# Substitutions in a nanobody designed against a Verrucomicrobiota toxin

The target was the cytotoxic translational repressor of a toxin-antitoxin stability system from Verrucomicrobiota.

Target sequence: MKSVRIEATLRKKIRGKPLAQRRAIGRRIAEIQEAIGKPHLHRGLGLRKLRDEYFEVRLGLQERLVFENTSDALVFEFIGNHDEVKRFLRGR

Starting nanobody, numbered sequentially along the chain: QVQLVESGGGLVQAGGSLRLSCAASGRASLLRIMGWFRQAPGKERESVAAIRLSGGSTHYADSVKGRFTISRDNSKNTVYLQMNSLKPEDTAVYYCAAQYFGNLWDPDWIFYWGQGTQVTVSS

This is the structural model for those sequences.
């Protein structure tokens, strides 16, 4: 199971959210950590490859959680809606 | 949802021992780290001990190393804190806490807290 890293700006944004939302994000991260590398566990996660090693996963209707799948860690970098994710990727 | 229920607190004389328990119920299978924080009156909540539920690696605050031992029973979704050689400065409310992820015991990622159990160490 790969380790999880949370980039500093994302950590700050999550810290400012209501507890229920933080719990939902944490639960989703744990699900991704368990499922990565096990294709039979990807169903129902809403996991989508973006480009390179970037992936997104849905958080309800509007938000996406973006991470990079590296050789040694899952690096969670961004949360935002569809347009915000596209903008995030352009700066990469 | 996860609920954490602590037990085992109480009054004990200095040099004595107590064992705290924390049972996790609900969707506890995704929890990765559980452990204990404590808060004395007028002080900030501080970490005491943590255990990774897979593999069993542990972390302790310097102030409790050698005196406290954290352990787990995954079949019961329960963690224990054995507290030996208790000192008056160990007096606090002890809170069970749990994380969904992480390589480290990190307060920013504590997603569930128990209600707390009082530990009082008299001289």
């Amino acid at each position: 199971m790969k380790s999880v890293r949370i980039e500093a700006t994302l950590r700050k944004k999550i810290r400012g959210k209501p507890l229920a939302q933080r719990r939902a994000i944490g639960r989703r991260i744990a699900e991704i950590q368990e499922a990565i590398g096990k294709p039979h566990l990807h169903r129902g996660l809403g996991l989508r490859k973006l480009r390179d090693e970037y992936f997104e996963v849905r958080l309800g209707l509007q938000e996406r959680l973006v991470f990079e799948n590296t050789s040694d860690a899952l690096v969670f970098e961004f949360i935002g809606n569809h347009d915000e994710v596209k903008r995030f990727l352009r700066g990469r | 949802q996860v609920q954490l229920v602590e037990s085992g607190g109480g009054l004990v004389q200095a040099g004595g021992s107590l064992r705290l328990s924390c049972a996790a119920s609900g969707r506890a299978s995704l929890l990765r780290i559980m452990g204990w924080f404590r808060q004395a009156p007028g002080k900030e909540r501080e970490s005491v001990a943590a255990i990774r539920l897979s593999g069993g690696s542990t972390h302790y605050a310097d102030s409790v190393k050698g005196r406290f031992t954290i352990s787990r029973d995954n079949s019961k979704n329960t963690v224990y804190l054995q507290m030996n050689s208790l000192k008056p400065e160990d007096t606090a409310v002890y809170y069970c806490a749990a994380q969904y992820f992480g390589n480290l015991w990190d307060p920013d990622w504590i997603f569930y807290w128990g209600q707390g159990t009082q530990v009082t160490v008299s001289s």

All structures and effects described here were computed, not measured by experiment.

## Arginine in place of Tyr100

The first variant put arginine in place of CDR3's Tyr100, which packed against helical target residues Gly26, Arg27 and Ala30. It was predicted to bind far less tightly than the parent sequence, the starting design. No reliable pose emerged; losing the ring and bringing positive charge toward the target's Arg27 probably both hurt.

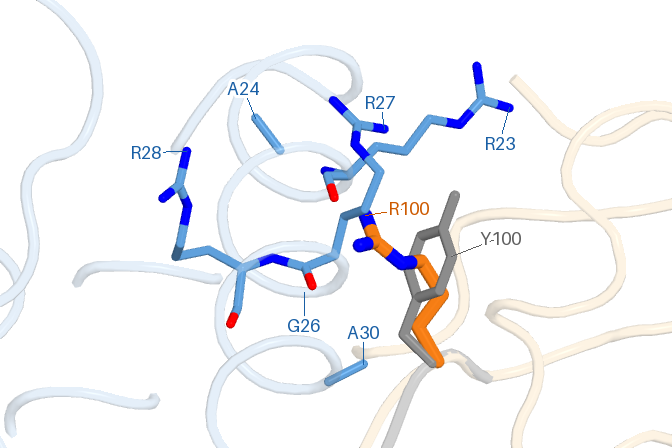
Arg100 (orange) overlaid on the parent's Tyr100 (gray), with target residues including Gly26, Arg27 and Ala30 in blue. The close-ups each come from a single predicted structure, whose polar contacts are dashed; the text counts only contacts that most of the models share.

## Isoleucine in place of Asp108

Asp108, in CDR3, formed salt bridges with the target's Arg11 and Arg15. With isoleucine there, the binder was expected to bind less tightly. Ile108 packed on those arginines and made a backbone hydrogen bond to target Arg22, while the binder's Trp109 lost Arg11. Packing apparently could not replace charge pairing.

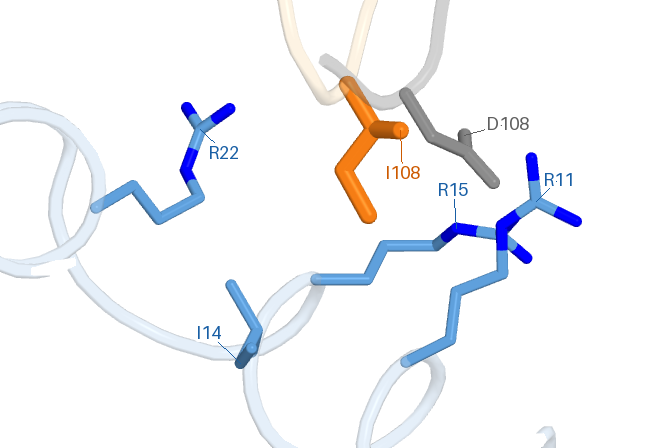
Isoleucine in place of Asp108, with target Arg11, Arg15 and Arg22.

## Arginine in place of Leu30

In CDR1, Leu30 rested on the target's Arg27 and Glu31. With arginine substituted, predicted binding was far worse. The complex could not be modelled confidently, but this mixed-charge surface may prefer a compact nonpolar neighbor.

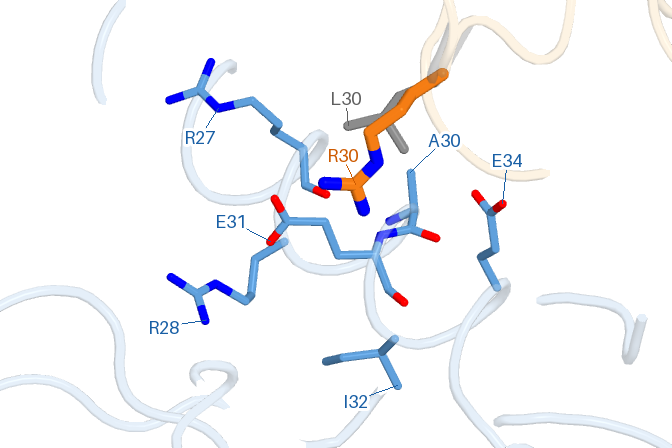
Arg30 overlaid on the parent's pose, near target Arg27, Glu31 and Glu34.

## Phenylalanine in place of Arg32

CDR1's Arg32 packed on target Met1 and hydrogen-bonded to Gln33. When phenylalanine took its place, computed affinity fell sharply. There was no trustworthy pose to inspect, though a phenyl ring could not have supplied that hydrogen bond.

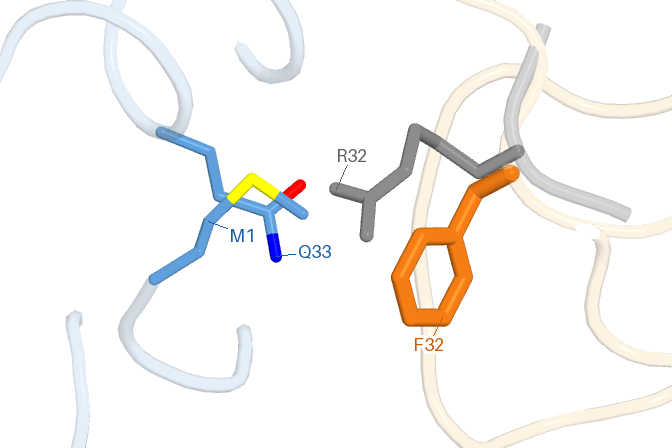
Phenylalanine in place of Arg32, with target Met1 and Gln33.

## Histidine in place of Phe101

Phe101, in CDR3, bridged Val4 and Ile6 on a target strand and Gly26 and Ile29 on a helix. The histidine variant was predicted to bind less tightly than the parent sequence. His101 kept only the helix contacts, although the binder's Asp108 gained packing on target Arg15. The smaller, more polar ring seemed a poor match for this hydrophobic patch.

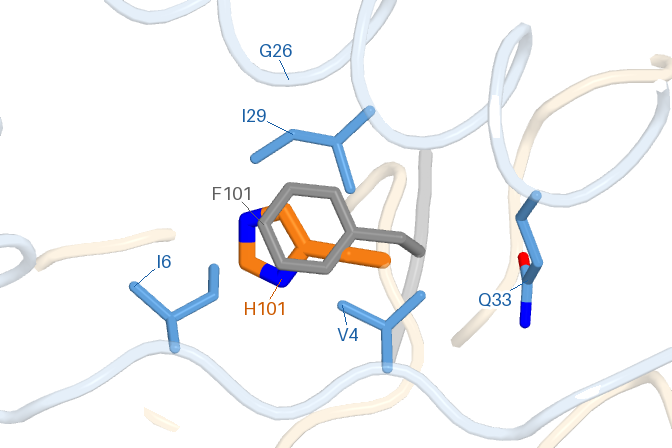
Histidine in place of Phe101, with target Val4, Ile6, Gly26 and Ile29.

## Threonine in place of Tyr100

Threonine replaced the tyrosine lying over target Gly26, Arg27 and Ala30. Following this substitution, much weaker binding was expected. No dependable pose was found. Threonine retains a hydroxyl but probably lacked the ring's reach and breadth.

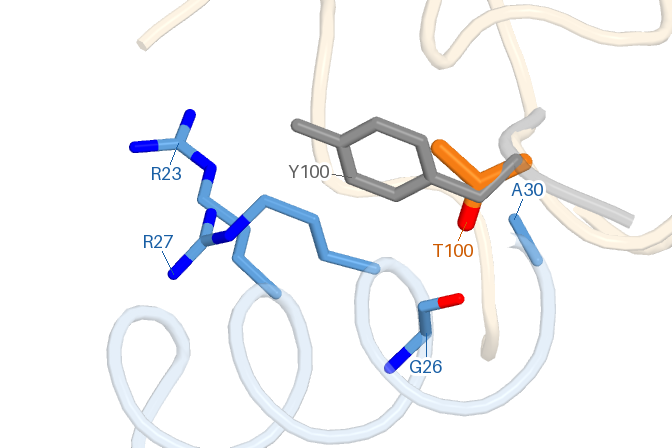
Thr100 overlaid on the parent's pose, near target Gly26, Arg27 and Ala30.

## Valine in place of Tyr100

With valine replacing the same tyrosine on the target helix, modelled binding was far worse. The pose was again uncertain, and the result suggested that hydrophobicity alone could not stand in for a broad aromatic face.

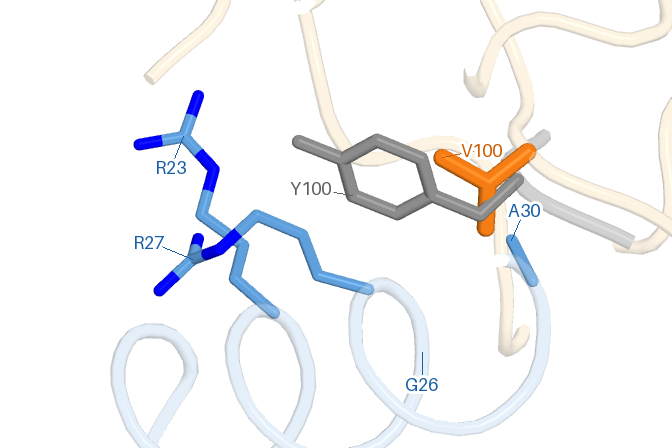
Valine in place of Tyr100, with target Gly26, Arg27 and Ala30.

## Lysine in place of Tyr100

When lysine took over Tyr100's place against that helix, predicted affinity dropped steeply, and no convincing complex formed. Repulsion from target Arg27 may have contributed, but the missing ring was common to all the substitutions here.

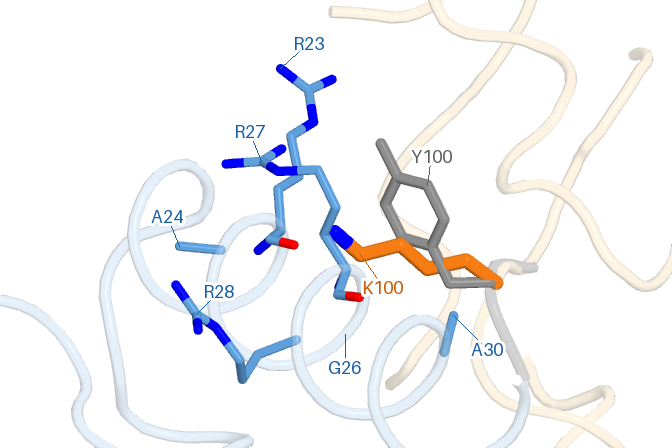
Lys100 overlaid on the parent's pose, near target Gly26, Arg27 and Ala30.

## Glutamine in place of Phe101

This variant put glutamine where Phe101 spanned the target's strand and helix. It was predicted to bind less tightly. Gln101 packed on Gly26 and Ile29 and hydrogen-bonded to the Gly26 backbone, but lost Val4 and Ile6. Elsewhere, the binder's Phe111 left Gly26 and its Asp108 gained packing on Arg15. As with histidine, lost hydrophobic contact with the strand was the likely cost.

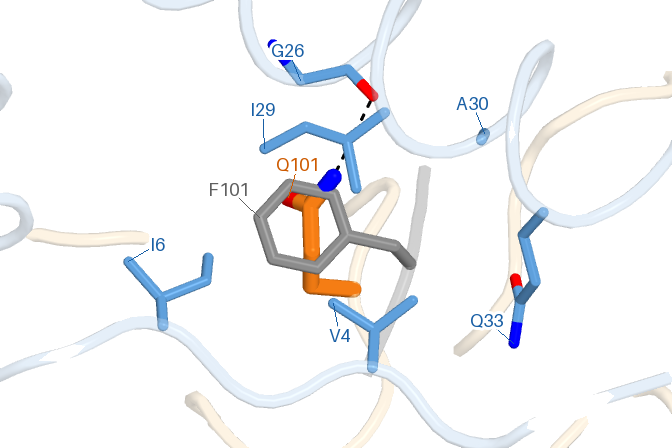
Glutamine in place of Phe101, with target Val4, Ile6, Gly26 and Ile29.

## Glycine in place of Ala28

Ala28, in CDR1, had no persistent contact with the target. With glycine there, the binder was expected to bind about as tightly as before. Glycine made no steady contact either, so the methyl group probably mattered little. The parent sequence remained the starting design.

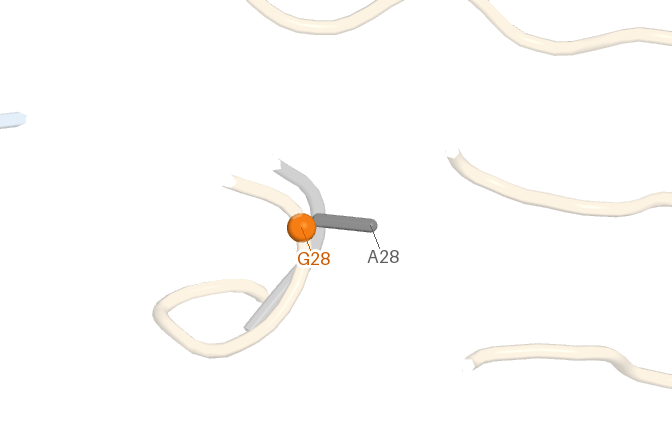
Glycine in place of Ala28, with no target residue close enough to draw.

## Glutamine in place of Trp109

CDR3's Trp109 packed against target Ile6, Arg11 and Ile14. With glutamine substituted, predicted binding was worse. Gln109 only grazed Arg11, and the binder's Asp108 lost its salt bridge to that arginine. The neutral amide apparently offered little in exchange for the indole's packing.

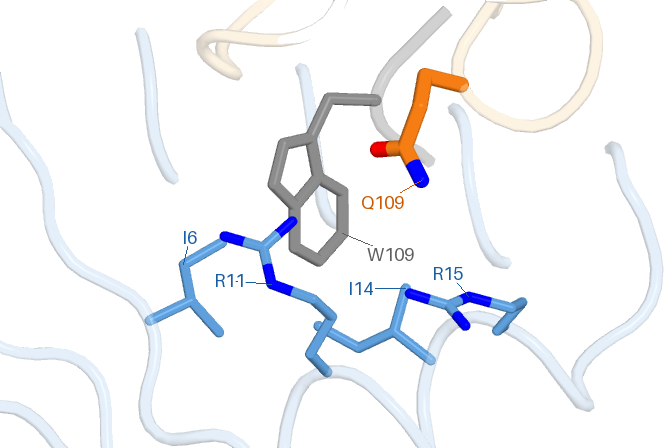
Glutamine in place of Trp109, with target Ile6, Arg11 and Ile14.

## Aspartate in place of Trp109

When aspartate replaced the same tryptophan against Ile6, Arg11 and Ile14, computed affinity rose, and this variant became the parent sequence. Asp109 formed salt bridges with target Arg11 and Arg15. Unlike glutamine, it seemed to repay the lost packing with complementary charge.

Other binder residues shifted too: Asp106 switched from target Arg11 to Arg15, Phe101 traded Val4 for Ile14, Arg32 gained Ala30, and Leu30 lost Arg27.

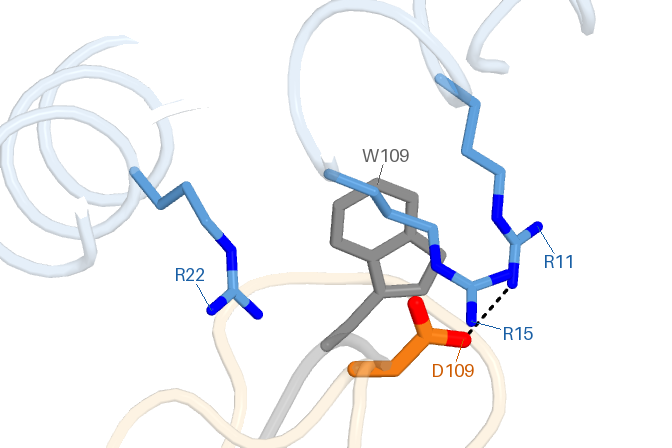
Aspartate in place of Trp109, with target Arg11, Arg15 and Arg22.

## Tryptophan in place of Phe111

Phe111, in CDR3, packed on target Arg22, Arg23 and Gly26, with a backbone hydrogen bond to Arg23. The tryptophan variant was predicted to bind far less tightly than the Asp109 parent. Trp111 lost Arg22 but kept the rest. The binder's Leu30 regained target Arg27, but Asp109 lost its bridge to Arg11, Phe101 left Ile14, and Arg32 left Met1. The larger ring may have disturbed how the whole nanobody sat.

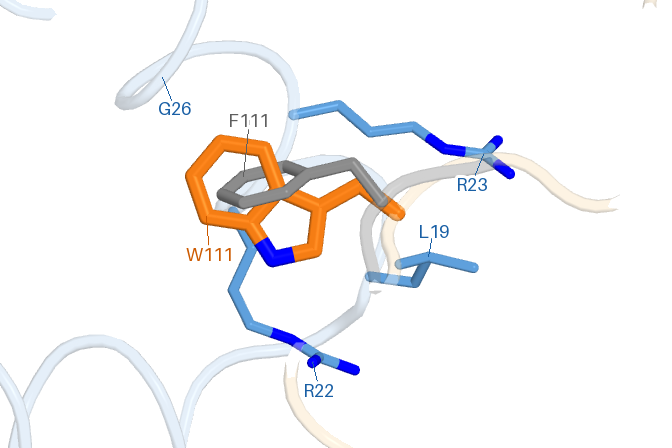
Tryptophan in place of Phe111, with target Arg22, Arg23 and Gly26.

## Arginine in place of Leu30, alongside Asp109

In this parent, Leu30 packed on target Ala30 and Glu31. Following substitution with arginine, weaker binding was expected. Arg30 kept that packing and added a salt bridge to target Glu34, so the contacts did not explain the loss.

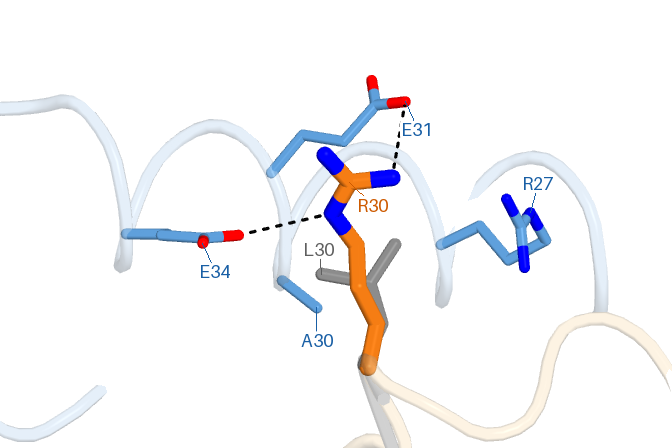
Arginine in place of Leu30, with target Ala30, Glu31 and Glu34.

## Lysine in place of Arg32

Arg32 now packed on target Met1 and Ala30, hydrogen-bonding to Gln33 and the Ala30 backbone. With lysine there, modelled binding was worse. Lys32 stayed on Ala30 and paired with Glu34, but lost Met1 and the hydrogen bonds. The binder's Tyr100 gained target Ala30, while Phe101 lost Ile14. Charge alone seemed insufficient without arginine's guanidinium group.

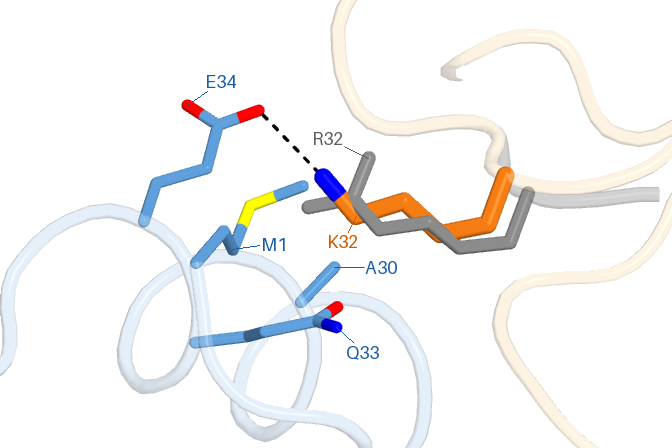
Lysine in place of Arg32, with target Met1, Ala30, Gln33 and Glu34.

## Leucine in place of Ile110

CDR3's Ile110 only brushed target Leu19 and Arg22. When leucine replaced it, predicted affinity fell sharply. Leu110 made no lasting contact, the binder's Arg32 lost its packing on target Ala30, and Phe101 lost Ile14. These changes hardly explained so large an effect; isoleucine's branching may have supported the loop's shape.

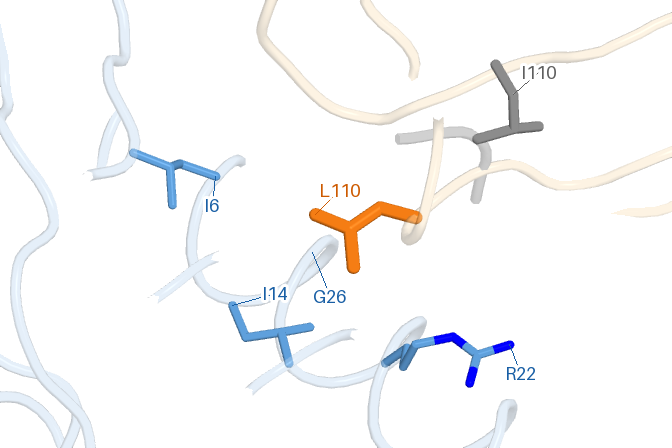
Leucine in place of Ile110, with target Ile6, Ile14, Arg22 and Gly26.

## Tyrosine in place of Leu104

Leu104, in CDR3, did not consistently touch the target. The tyrosine variant was predicted to bind more tightly and became the parent sequence, retaining Asp109. Tyr104 packed on target Arg11, and the binder's Ile110 gained a backbone hydrogen bond to Arg22, although Asp106 lost its bridge to Arg15. Aromatic rings pack well against arginine, which plausibly explained the gain.

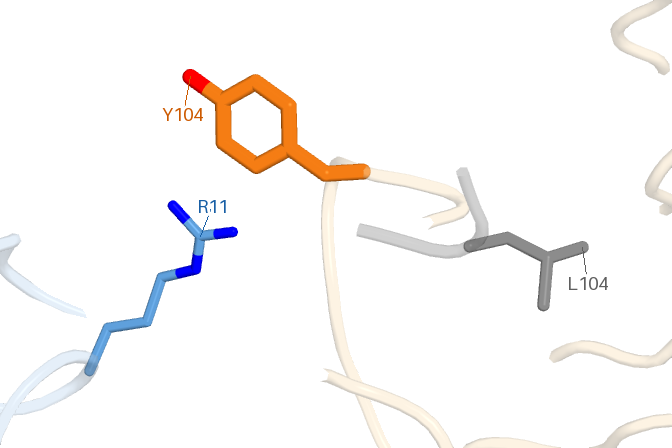
Tyrosine in place of Leu104, with target Arg11.

## Glutamate in place of Leu30

Leu30 here lay against target Arg27, Ala30 and Glu31. With glutamate in its place, the binder was expected to bind far less tightly. Glu30 packed only on Ala30 and sat close to the like-charged Glu31. The binder's own Arg27 gained a salt bridge to Glu31, but Ile110 lost its hydrogen bond to target Arg22. Repulsion probably added to the cost of removing leucine, which neither charge had replaced successfully.

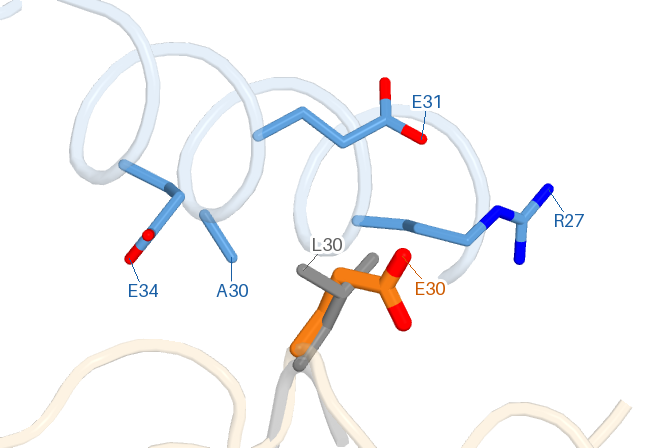
Glutamate in place of Leu30, with target Arg27, Ala30 and Glu31.

## Glutamate in place of Gly102

Gly102, in CDR3, made no regular target contact. With glutamate substituted, predicted binding was better, and the change was kept. Glu102 packed on target Ser3 and hydrogen-bonded to Gln33 and the Val4 backbone, while the binder's Tyr104 gained a hydrogen bond to the Ile6 backbone. Anchoring CDR3 to this strand was the likely benefit.

Elsewhere, the binder's Leu30 gained target Glu34, Tyr100 traded Arg23 for Ala30, Phe101 lost Ile14, and Asp108 lost its bridge to Arg15.

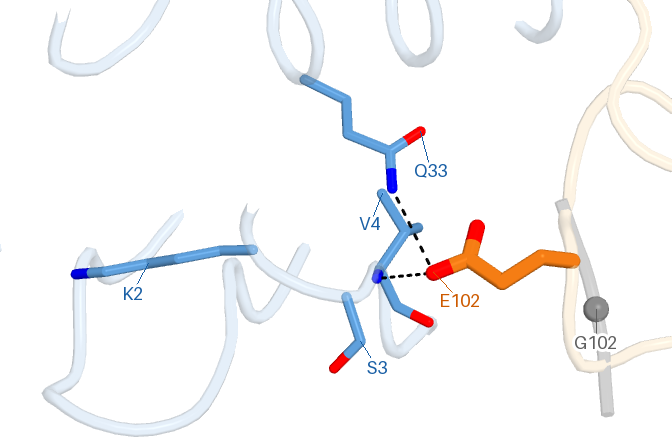
Glutamate in place of Gly102, with target Ser3, Val4 and Gln33.

## Glu102, Tyr104 and Asp109 together

The best design carried these three substitutions. It was predicted to bind far more tightly than the starting nanobody, with a confidently modelled interface.

Final sequence: QVQLVESGGGLVQAGGSLRLSCAASGRASLLRIMGWFRQAPGKERESVAAIRLSGGSTHYADSVKGRFTISRDNSKNTVYLQMNSLKPEDTAVYYCAAQYFENYWDPDDIFYWGQGTQVTVSS

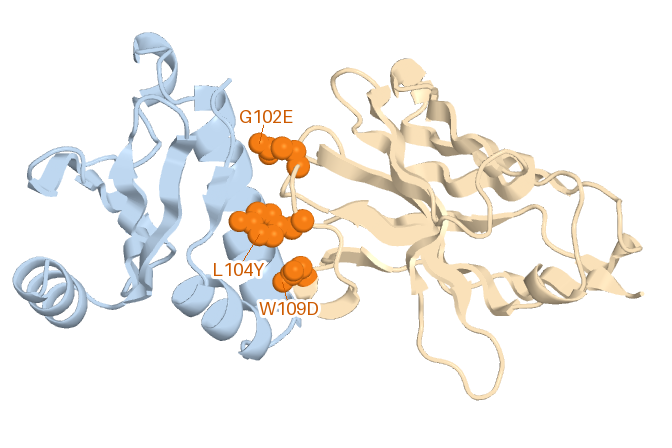
The final complex, with the target pale blue, the binder pale orange and the substituted side chains as orange spheres.

The predictions favored an interface carried mainly by CDR3. Against the target's Gly26–Ala30 stretch, they favored tyrosine at binder position 100 and phenylalanine at 101, which also reached Ile6. Phenylalanine at 111 suited target Arg22 and Arg23, with isoleucine beside it at 110. Around the target's Arg11 and Arg15, they favored aspartates at 108 and 109 and tyrosine at 104. Glutamate at 102 added hydrogen bonds to the target's strand backbone and Gln33. In CDR1, leucine was preferred at 30 and arginine at 32.

The substitutions to avoid, by these predictions, were nonaromatic residues at 100, polar ones at 101, either charge at 30, lysine or phenylalanine at 32, isoleucine at 108, glutamine at 109, and even the conservative changes to leucine at 110 and tryptophan at 111.